The target was a DUF1273 domain-containing protein from an Oscillospiraceae bacterium.

Target sequence: MTSKNILHTCCFIGRRKIEESEGLTLSIRQHIERLITEERVNTFLFGSRSDFDRLCLKTVSELQKQYPHIKRIYVRAEFPFIDDTYKAYLLRSYDETYYPEAILGTGRAVYIRRNRHMIDNSRFCIVYLDEASAPRNSGTRQAVAYAKAKGAITVNIAEA

Starting binder sequence: QRKKLTDDEFYEKLDEIQDELEEIFDEGNFSSSSPRRIARKMRRLYRKYGGNSKFFSYFEYILQ

This is the structural model for those sequences.
């Protein structure tokens, strides 16, 4: 990820537990499409297989039919080395996948460090954090706090 | 004779295990028995798949 491309990159950060609704889905689509058309975002980073990430991936994939230049990238935390079969499986849903080299060997910290890596490489973050229900020290809460501290442009869909 | 998992069945179940692990991390439940339970699920899944499980060894290391 080059520093020039950071300006055109959005990542997704969210909790596994979401309250899916027609309103939430519409809000996500509206924010993503604005980023594509008004902010010239061409790259979307996904870090998890959670319900929030899956909904965002579905939305970006549908928009890719209208905007074929955009890319969906899966940033791995658990599996630094994957075989060709698993890579082919992932590439059914994503355009690219990689493992951030700097998080290798950090043990259980790979999850927070992968999220920070995505944030460091993104101008925009679309997040789902229900402040009323999220644990005080949750990984999602920590990632959102990091994004705000680093000056990433952050939209919390759960506050809509 | 138990039927082996297809590649798709294996990776779909692997996605479920990864999602469960992300939840454990996000809730702060990375204590006590949770990592061992996930490791057991992963081992059972590898046995049913019968494929090359060696590239997942780093995953088990993370859970220790």
């Amino acid at each position: 990820m080059t520093s020039k491309n950071i300006l055109h990159t959005c990542c997704f950060i969210g909790r596994r537990k979401i309250e899916e609704s027609e309103g939430l889905t519409l809000s996500i689509r509206q924010h993503i499409e604005r980023l594509i058309t008004e902010e010239r975002v061409n790259t979307f980073l996904f870090g998890s297989r959670s319900d929030f990430d899956r909904l965002c991936l579905k939305t970006v994939s549908e928009l890719q039919k209208q905007y074929p230049h955009i890319k969906r990238i899966y940033v791995r935390a658990e599996f630094p080395f994957i075989d060709d079969t698993y890579k082919a499986y992932l590439l059914r849903s994503y355009d690219e996948t990689y493992y951030p080299e700097a998080i290798l060997g950090t043990g259980r910290a790979v999850y927070i460090r992968r999220n920070r890596h995505m944030i460091d490489n993104s101008r925009f973050c679309i997040v789902y954090l229900d402040e009323a229900s999220a644990p005080r020290n949750s990984g999602t809460r920590q990632a959102v706090a990091y994004a705000k501290a680093k000056g990433a442009i952050t939209v919390n869909i759960a506050e809509a | 004779q138990r039927k082996k998992l297809t590649d798709d069945e294996f990776y779909e179940k692997l996605d479920e295990i990864q999602d469960e692990l992300e939840e454990i991390f996000d809730e702060g439940n990375f204590s006590s028995s949770s990592p061992r339970r996930i490791a057991r699920k992963m081992r059972r899944l590898y046995r049913k798949y019968g494929g090359n499980s060696k590239f997942f060894s780093y995953f088990e290391y993370i859970l220790q």

All structures and outcomes here were computed, so they reflect predictions about the interface and not measurements of binding.

The first candidate carried D7Q, E12L, L14P and F55Y, and was predicted to bind much more weakly than the starting design. It had no reliable docked arrangement, so only the old contacts could be read. The binder's L14 had rested against target F79 and Y86, its F55 against I82 and Y86, and its D7 against T85, while its E12 only grazed Y89. L14P was the likeliest cause, since proline lacks the backbone NH that a helix needs and position 14 lay within the first helix, but it was not tested alone.

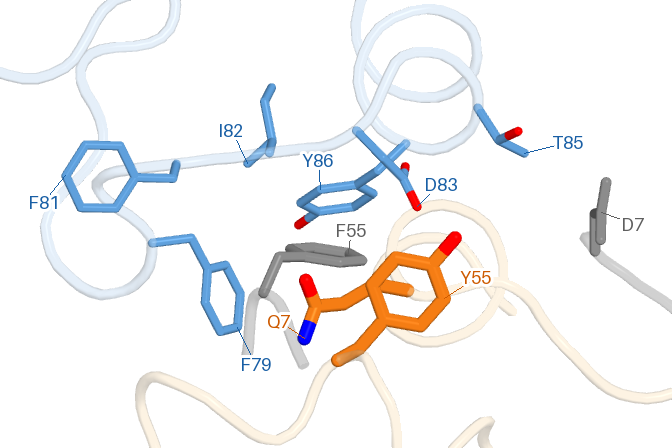
F55Y and D7Q are laid onto the earlier design's pose near target F79, I82, T85 and Y86, with old side chains gray, new ones orange and target residues blue. Throughout, dashed lines are the polar contacts of just the one model drawn; some don't hold up in repeat predictions, and the text doesn't count them.

Next came Y11R, L14P, D26E and F30I, again with far weaker predicted binding and no dependable pose. In the starting design, binder Y11 had lain against target T85, Y86 and Y89, and binder F30 against R108. Binder D26 had formed a salt bridge with target R15 and hydrogen bonds with the G139–T140 loop. The recurrence of L14P added to the suspicion of proline, although the other substitutions could also have disturbed contacts at both ends of the helix.

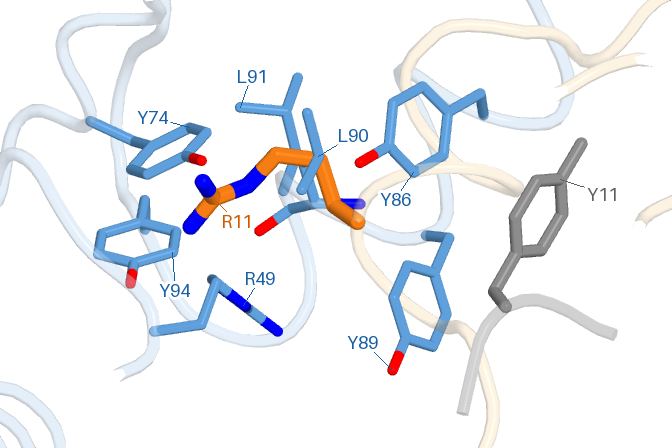
Y11R is laid onto the earlier design's pose beside target Y86, Y89 and L90.

I62L, in the binder's third helix, was predicted to be tolerated. Leucine kept isoleucine's contacts with target E78 and V110 and also reached G107. The two side chains are equal in size and both nonpolar, so they probably filled the site about equally well. The starting design remained the running best.

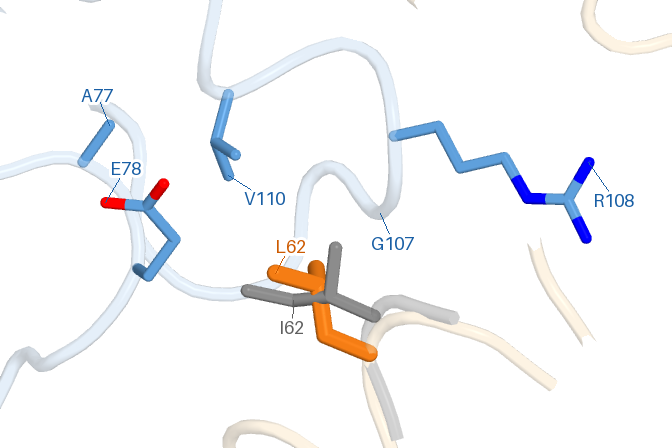
I62L is shown with target E78, G107 and V110.

With Y58Q, also in the third helix, the binder was predicted to bind more tightly. Tyrosine had lain against target P80 alone, whereas glutamine touched F79, P80 and F81 and made a hydrogen bond to the backbone of F81. A loop can leave backbone groups free for a partner, and a slim, flexible amide appeared better suited to this one than a rigid ring. Y58Q was carried forward.

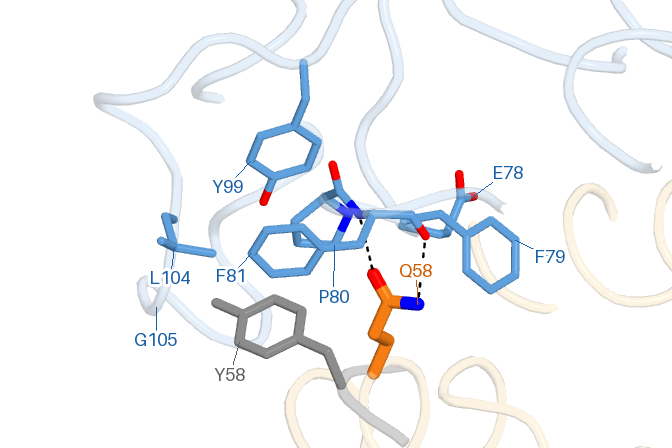
Y58Q is shown beside the target loop containing F79, P80 and F81.

The pair D19F and F25N, both in the first helix, was predicted to be damaging. Binder D19 had touched target R49, and phenylalanine spread across R16, R49 and S50, but removed a negative charge from an arginine-rich patch. Binder F25 had contacted target R108 and Y111, while the polar asparagine kept only Y111. Either loss could have mattered, and the pair was dropped.

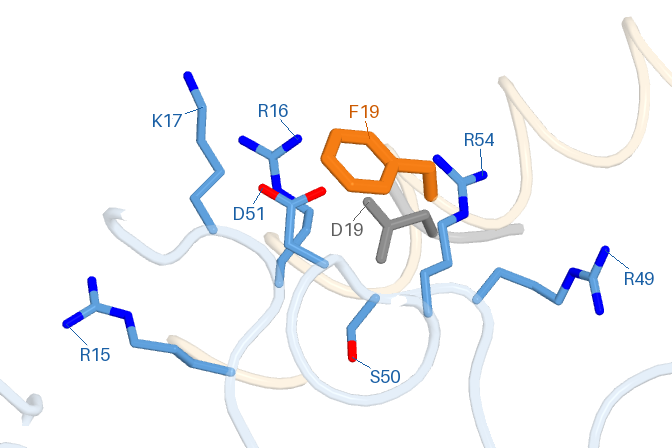
D19F is shown among target R15, R16, R49 and S50.

A candidate combining D19Q, E23A, Q58K and Y61L was predicted to bind more weakly than the running best. Lysine at binder position 58 touched only target F81, giving up the backbone hydrogen bond and the contacts with F79 and P80. Binder Q19 still met target R49, while positions 23 and 61 were marginal before and after. Elsewhere, binder E22 lost its salt bridge to target R114, although binder D26 gained one to R15. Removing two acids and adding a lysine plausibly suited this basic surface poorly, but no single substitution could be blamed.

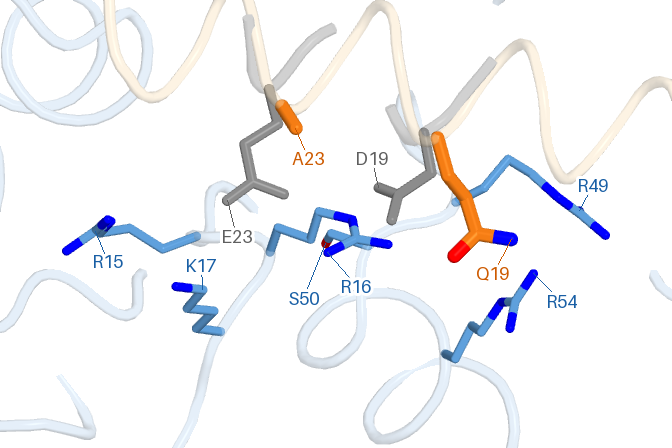
D19Q and E23A are shown near target R15, R16 and R49.

F25V on its own was predicted to be advantageous. Valine touched the same target residues as phenylalanine, R108 and Y111, and binder D15 picked up a contact with target R49. These contacts did not clearly explain the gain, though a compact nonpolar group may have fitted more easily than a ring. The running best now held Y58Q and F25V.

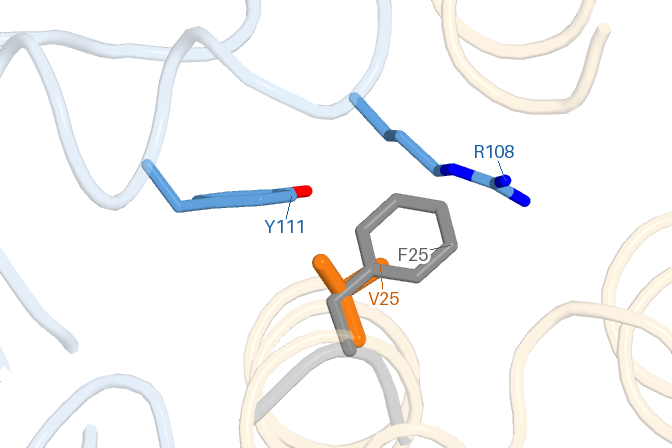
F25V is shown against target R108 and Y111.

Q18S with D19E left predicted binding about the same. Binder Q18 had hydrogen bonded to target E78 and Y86 and rested against E78 and F79, and the shorter serine kept only the bond to E78. In the running best, binder D19 had a salt bridge to target R16 and a hydrogen bond to the S50 backbone, whereas E19 simply touched R49. New contacts elsewhere, including a hydrogen bond from binder D15 to target Y86, may have made up the difference. Neither substitution was kept.

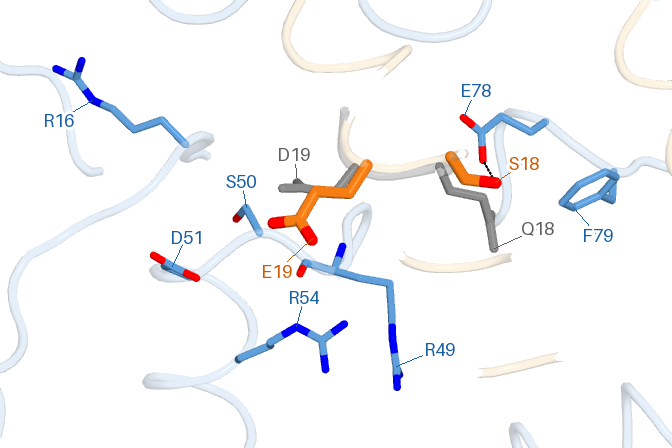
D19E and Q18S are shown with target R16, R49, S50, E78 and F79.

The substitution Y61R was predicted to be tolerated. The binder's tyrosine had lain against target G105, and arginine only brushed G107. Losing the ring at no apparent cost suggested that this third-helix position contributed little. The running best was unchanged.

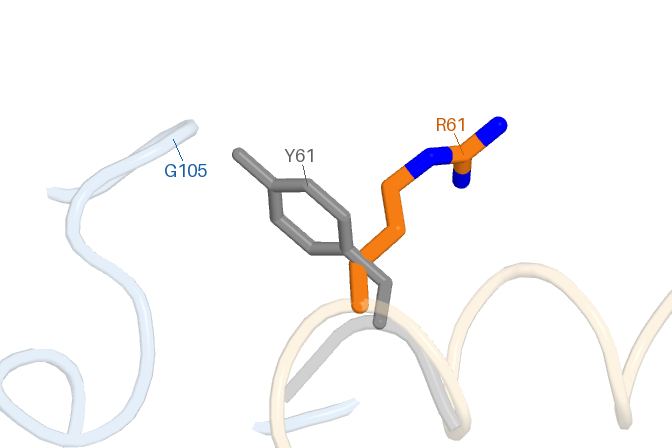
Y61R is shown near target G105.

For D7R together with D26L, the prediction was again essentially level. Binder R7 made fuller contact with target T85 than aspartate had. At binder position 26, leucine gave up the side-chain hydrogen bonds to target G139 and T140, kept the backbone-to-backbone bond with G139, and settled against Y111 and I112. Meanwhile binder E27 gained hydrogen bonds to target S138 and T140. Nonpolar contact and a neighboring acid therefore seemed able to stand in for the aspartate, but the pair was not adopted.

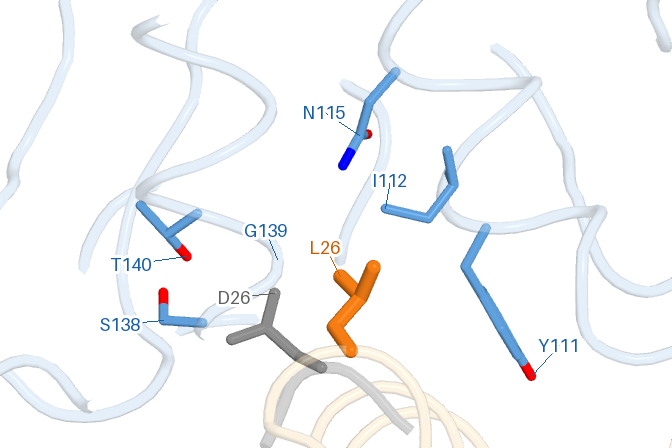
D26L is shown with target Y111, I112, G139 and T140.

The combination of Y11F, E20L, E22L and E27Y was predicted to be severely damaging. Binder F11 kept the contacts with target T85, Y86 and Y89, losing only a hydrogen bond to the Y86 backbone. Binder L22 still touched target Y111 and no longer put a negative charge near E78, but it forfeited the salt bridge to R114. Binder L20 made no lasting contact, Y27 moved from target P135 to R15 and R16, and D26 lost its hydrogen bonds to the backbone of G139 and T140. Stripping three acids from a helix facing several arginines was a plausible cause, though their individual shares were unknown.

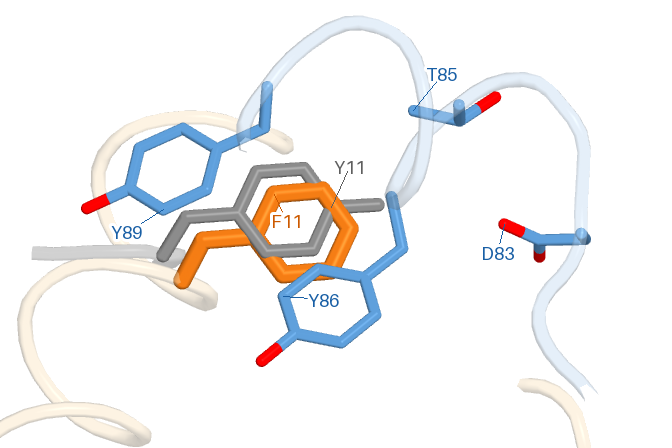
Y11F is shown with target T85, Y86 and Y89.

F55D made no appreciable difference to predicted binding. The binder's phenylalanine had lain against target F79 and Y86, and aspartate lost both contacts while sitting close to the like-charged D83. The contacts did not explain why this was tolerated, although binder F59 did gain a contact with target E78. F55 stayed in the running best.

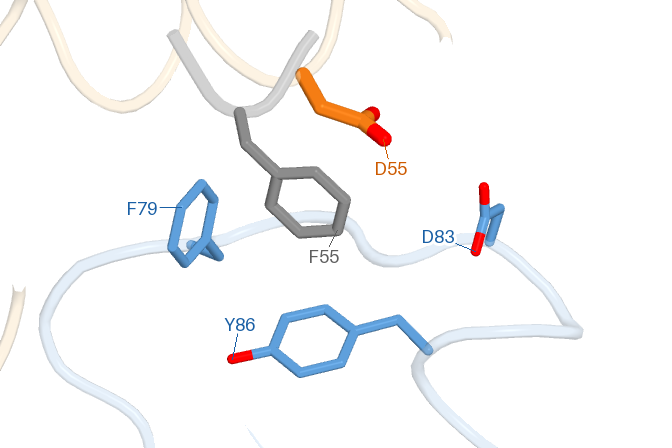
F55D is shown near target F79, D83 and Y86.

Tested alone, D19F was predicted to weaken binding. The ring touched target R16, R49 and S50, but could make neither aspartate's salt bridge to R16 nor its hydrogen bond to the S50 backbone. Binder E23 formed its own salt bridge to target R16, which evidently did not compensate. This isolated a cost that had been ambiguous alongside F25N, and suggested that charge and hydrogen bonding mattered more here than bulk.

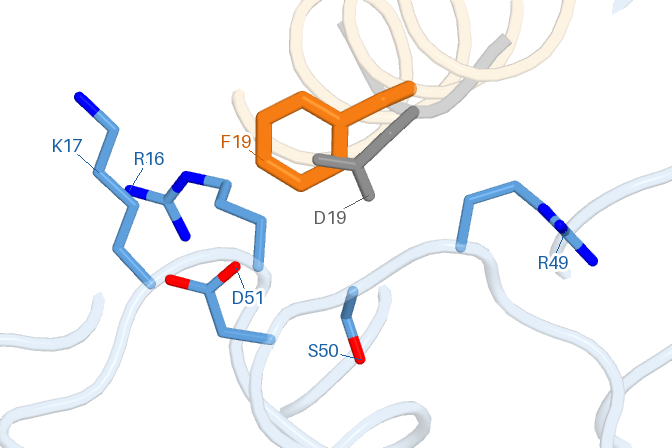
D19F is shown with target R16, R49 and S50.

K54Y, in the binder's third helix, was predicted to be neutral. Lysine and tyrosine both leaned on target F81, so an aromatic ring apparently offered nothing beyond the lysine's hydrocarbon stretch. It was not carried forward.

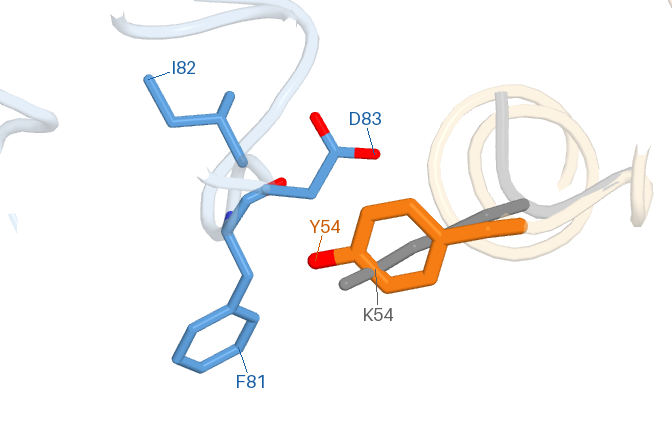
K54Y is shown beside target F81, I82 and D83.

Weaker binding was predicted for the candidate with Y11T, D26H, E27F and Y61H. The binder shifted on the target. Its T11 reached only target Y89, of the three residues that tyrosine had covered, and its H26 lost the hold on G139 and T140. Binder F27 touched target R16 in place of P135, and H61 had no stable partner. Binder Q18 also came away from target E78, and L14 from F79. Loosening two widely spaced contact points together may have let the helix slide.

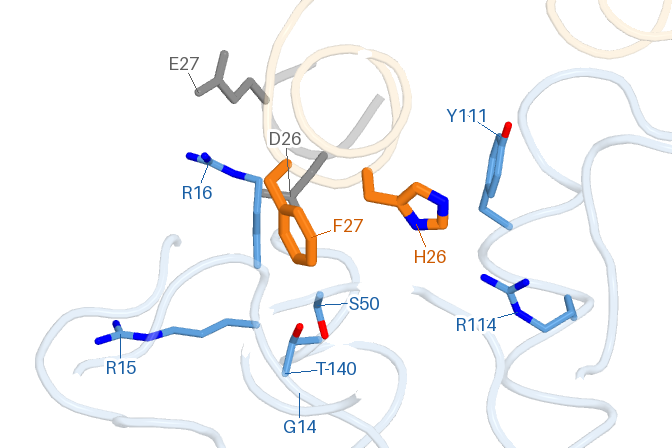
D26H and E27F are shown near target R15, R16, Y111 and T140, with the old binder laid onto the new pose.

P35A paired with I62V was predicted to bind more tightly. Position 35, in the binder's second helix, had no persistent target contact with either residue. Binder I62 had touched only target E78 in the running best, whereas the smaller valine met E78, V110 and Y111, and binder Q64 gained a backbone hydrogen bond to target R108. Valine may have let the end of the chain sit closer, though an effect of alanine on the binder's own fold could not be excluded. Both substitutions joined the running best.

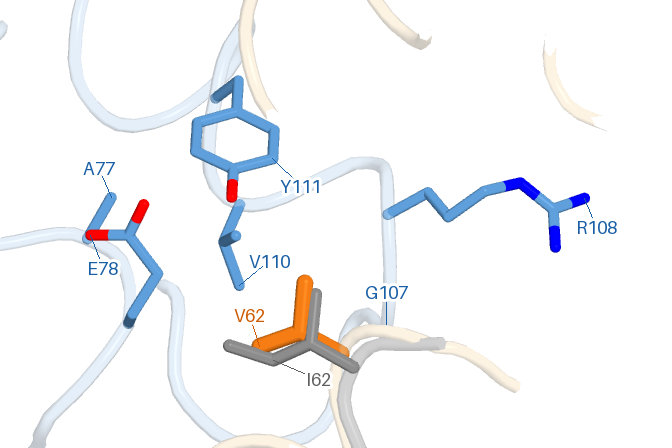
I62V is shown with target E78, R108, V110 and Y111.

Together, Y11F, D19E, E23D and Y61A were predicted to be advantageous. Binder E19 exchanged the salt bridge to target R16 for one to R15, and hydrogen bonded to R15 and the backbone of R49 and S50. Binder D23 left target R16 and also paired with R15, while binder E22 and D26 gained contacts with that same arginine, E22 through a salt bridge. Binder F11 kept tyrosine's packing without its hydrogen bond, and A61 gave up the contacts with target G105. The gathering of acids around R15 was the most plausible source of the gain, but no substitution was isolated. Y11F had earlier appeared in a much weaker candidate and D19E in a neutral one, so neither could be judged apart from its companions. All four were kept.

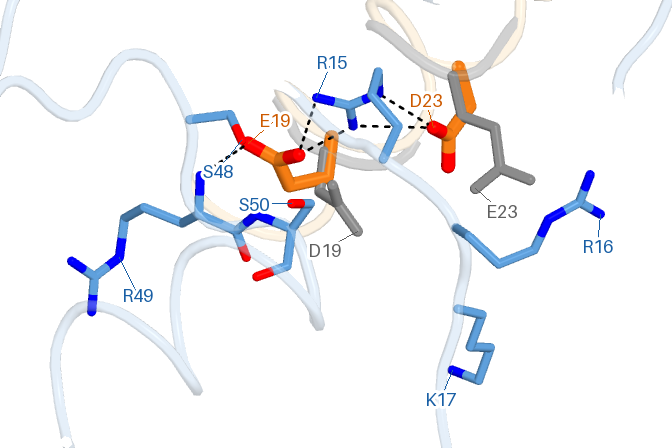
D19E and E23D are shown with target R15, R16, R49 and S50.

That candidate was the best overall and was predicted to bind much more tightly than the starting design, with a confidently modelled interface. It carried Y11F, D19E, E23D, F25V, P35A, Y58Q, Y61A and I62V.

Final binder sequence: QRKKLTDDEFFEKLDEIQEELEDIVDEGNFSSSSARRIARKMRRLYRKYGGNSKFFSQFEAVLQ

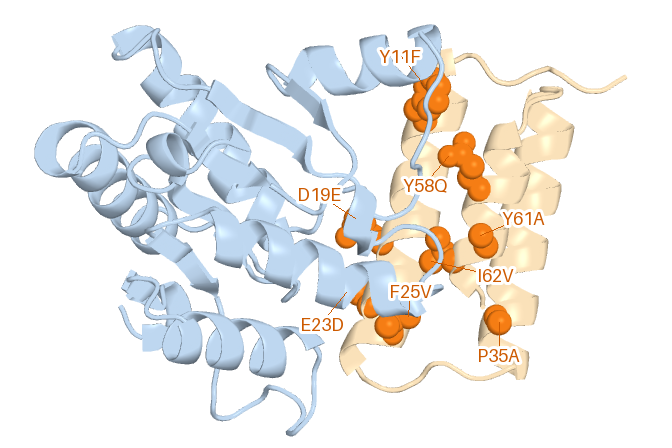
The whole final complex is shown with the target pale blue, the binder pale orange and the side chains that differ from the start as orange spheres.

Overall, the predictions favored a binder whose first helix presented acids to the target's arginines. Binder E19, E22 and D23 surrounded target R15, with E22 also reaching R114, while binder D15 paired with R49 and D8 with R92. Binder D26 held the target's G139–T140 loop, although leucine was tolerated there in a candidate where E27 supplied hydrogen bonds. The target's F79, Y86 and Y89 were covered by an aromatic ring at binder position 11, leucine at 14 and phenylalanine at 59, with binder Q18 bonding to target E78 and Y86.

The predictions also favored modest side chains in places: glutamine at binder position 58 for the backbone of target F81, valine at 25 against R108 and Y111, and probably valine at 62 against V110 and Y111. Binder positions 54, 55 and 61 accepted quite different residues. The clearest thing to avoid was phenylalanine in place of the acid at binder position 19. On evidence from combined substitutions, the predictions also argued against proline within the first helix, lysine at 58, loosening positions 11 and 26 together, and removing several acids from the face that met the arginines.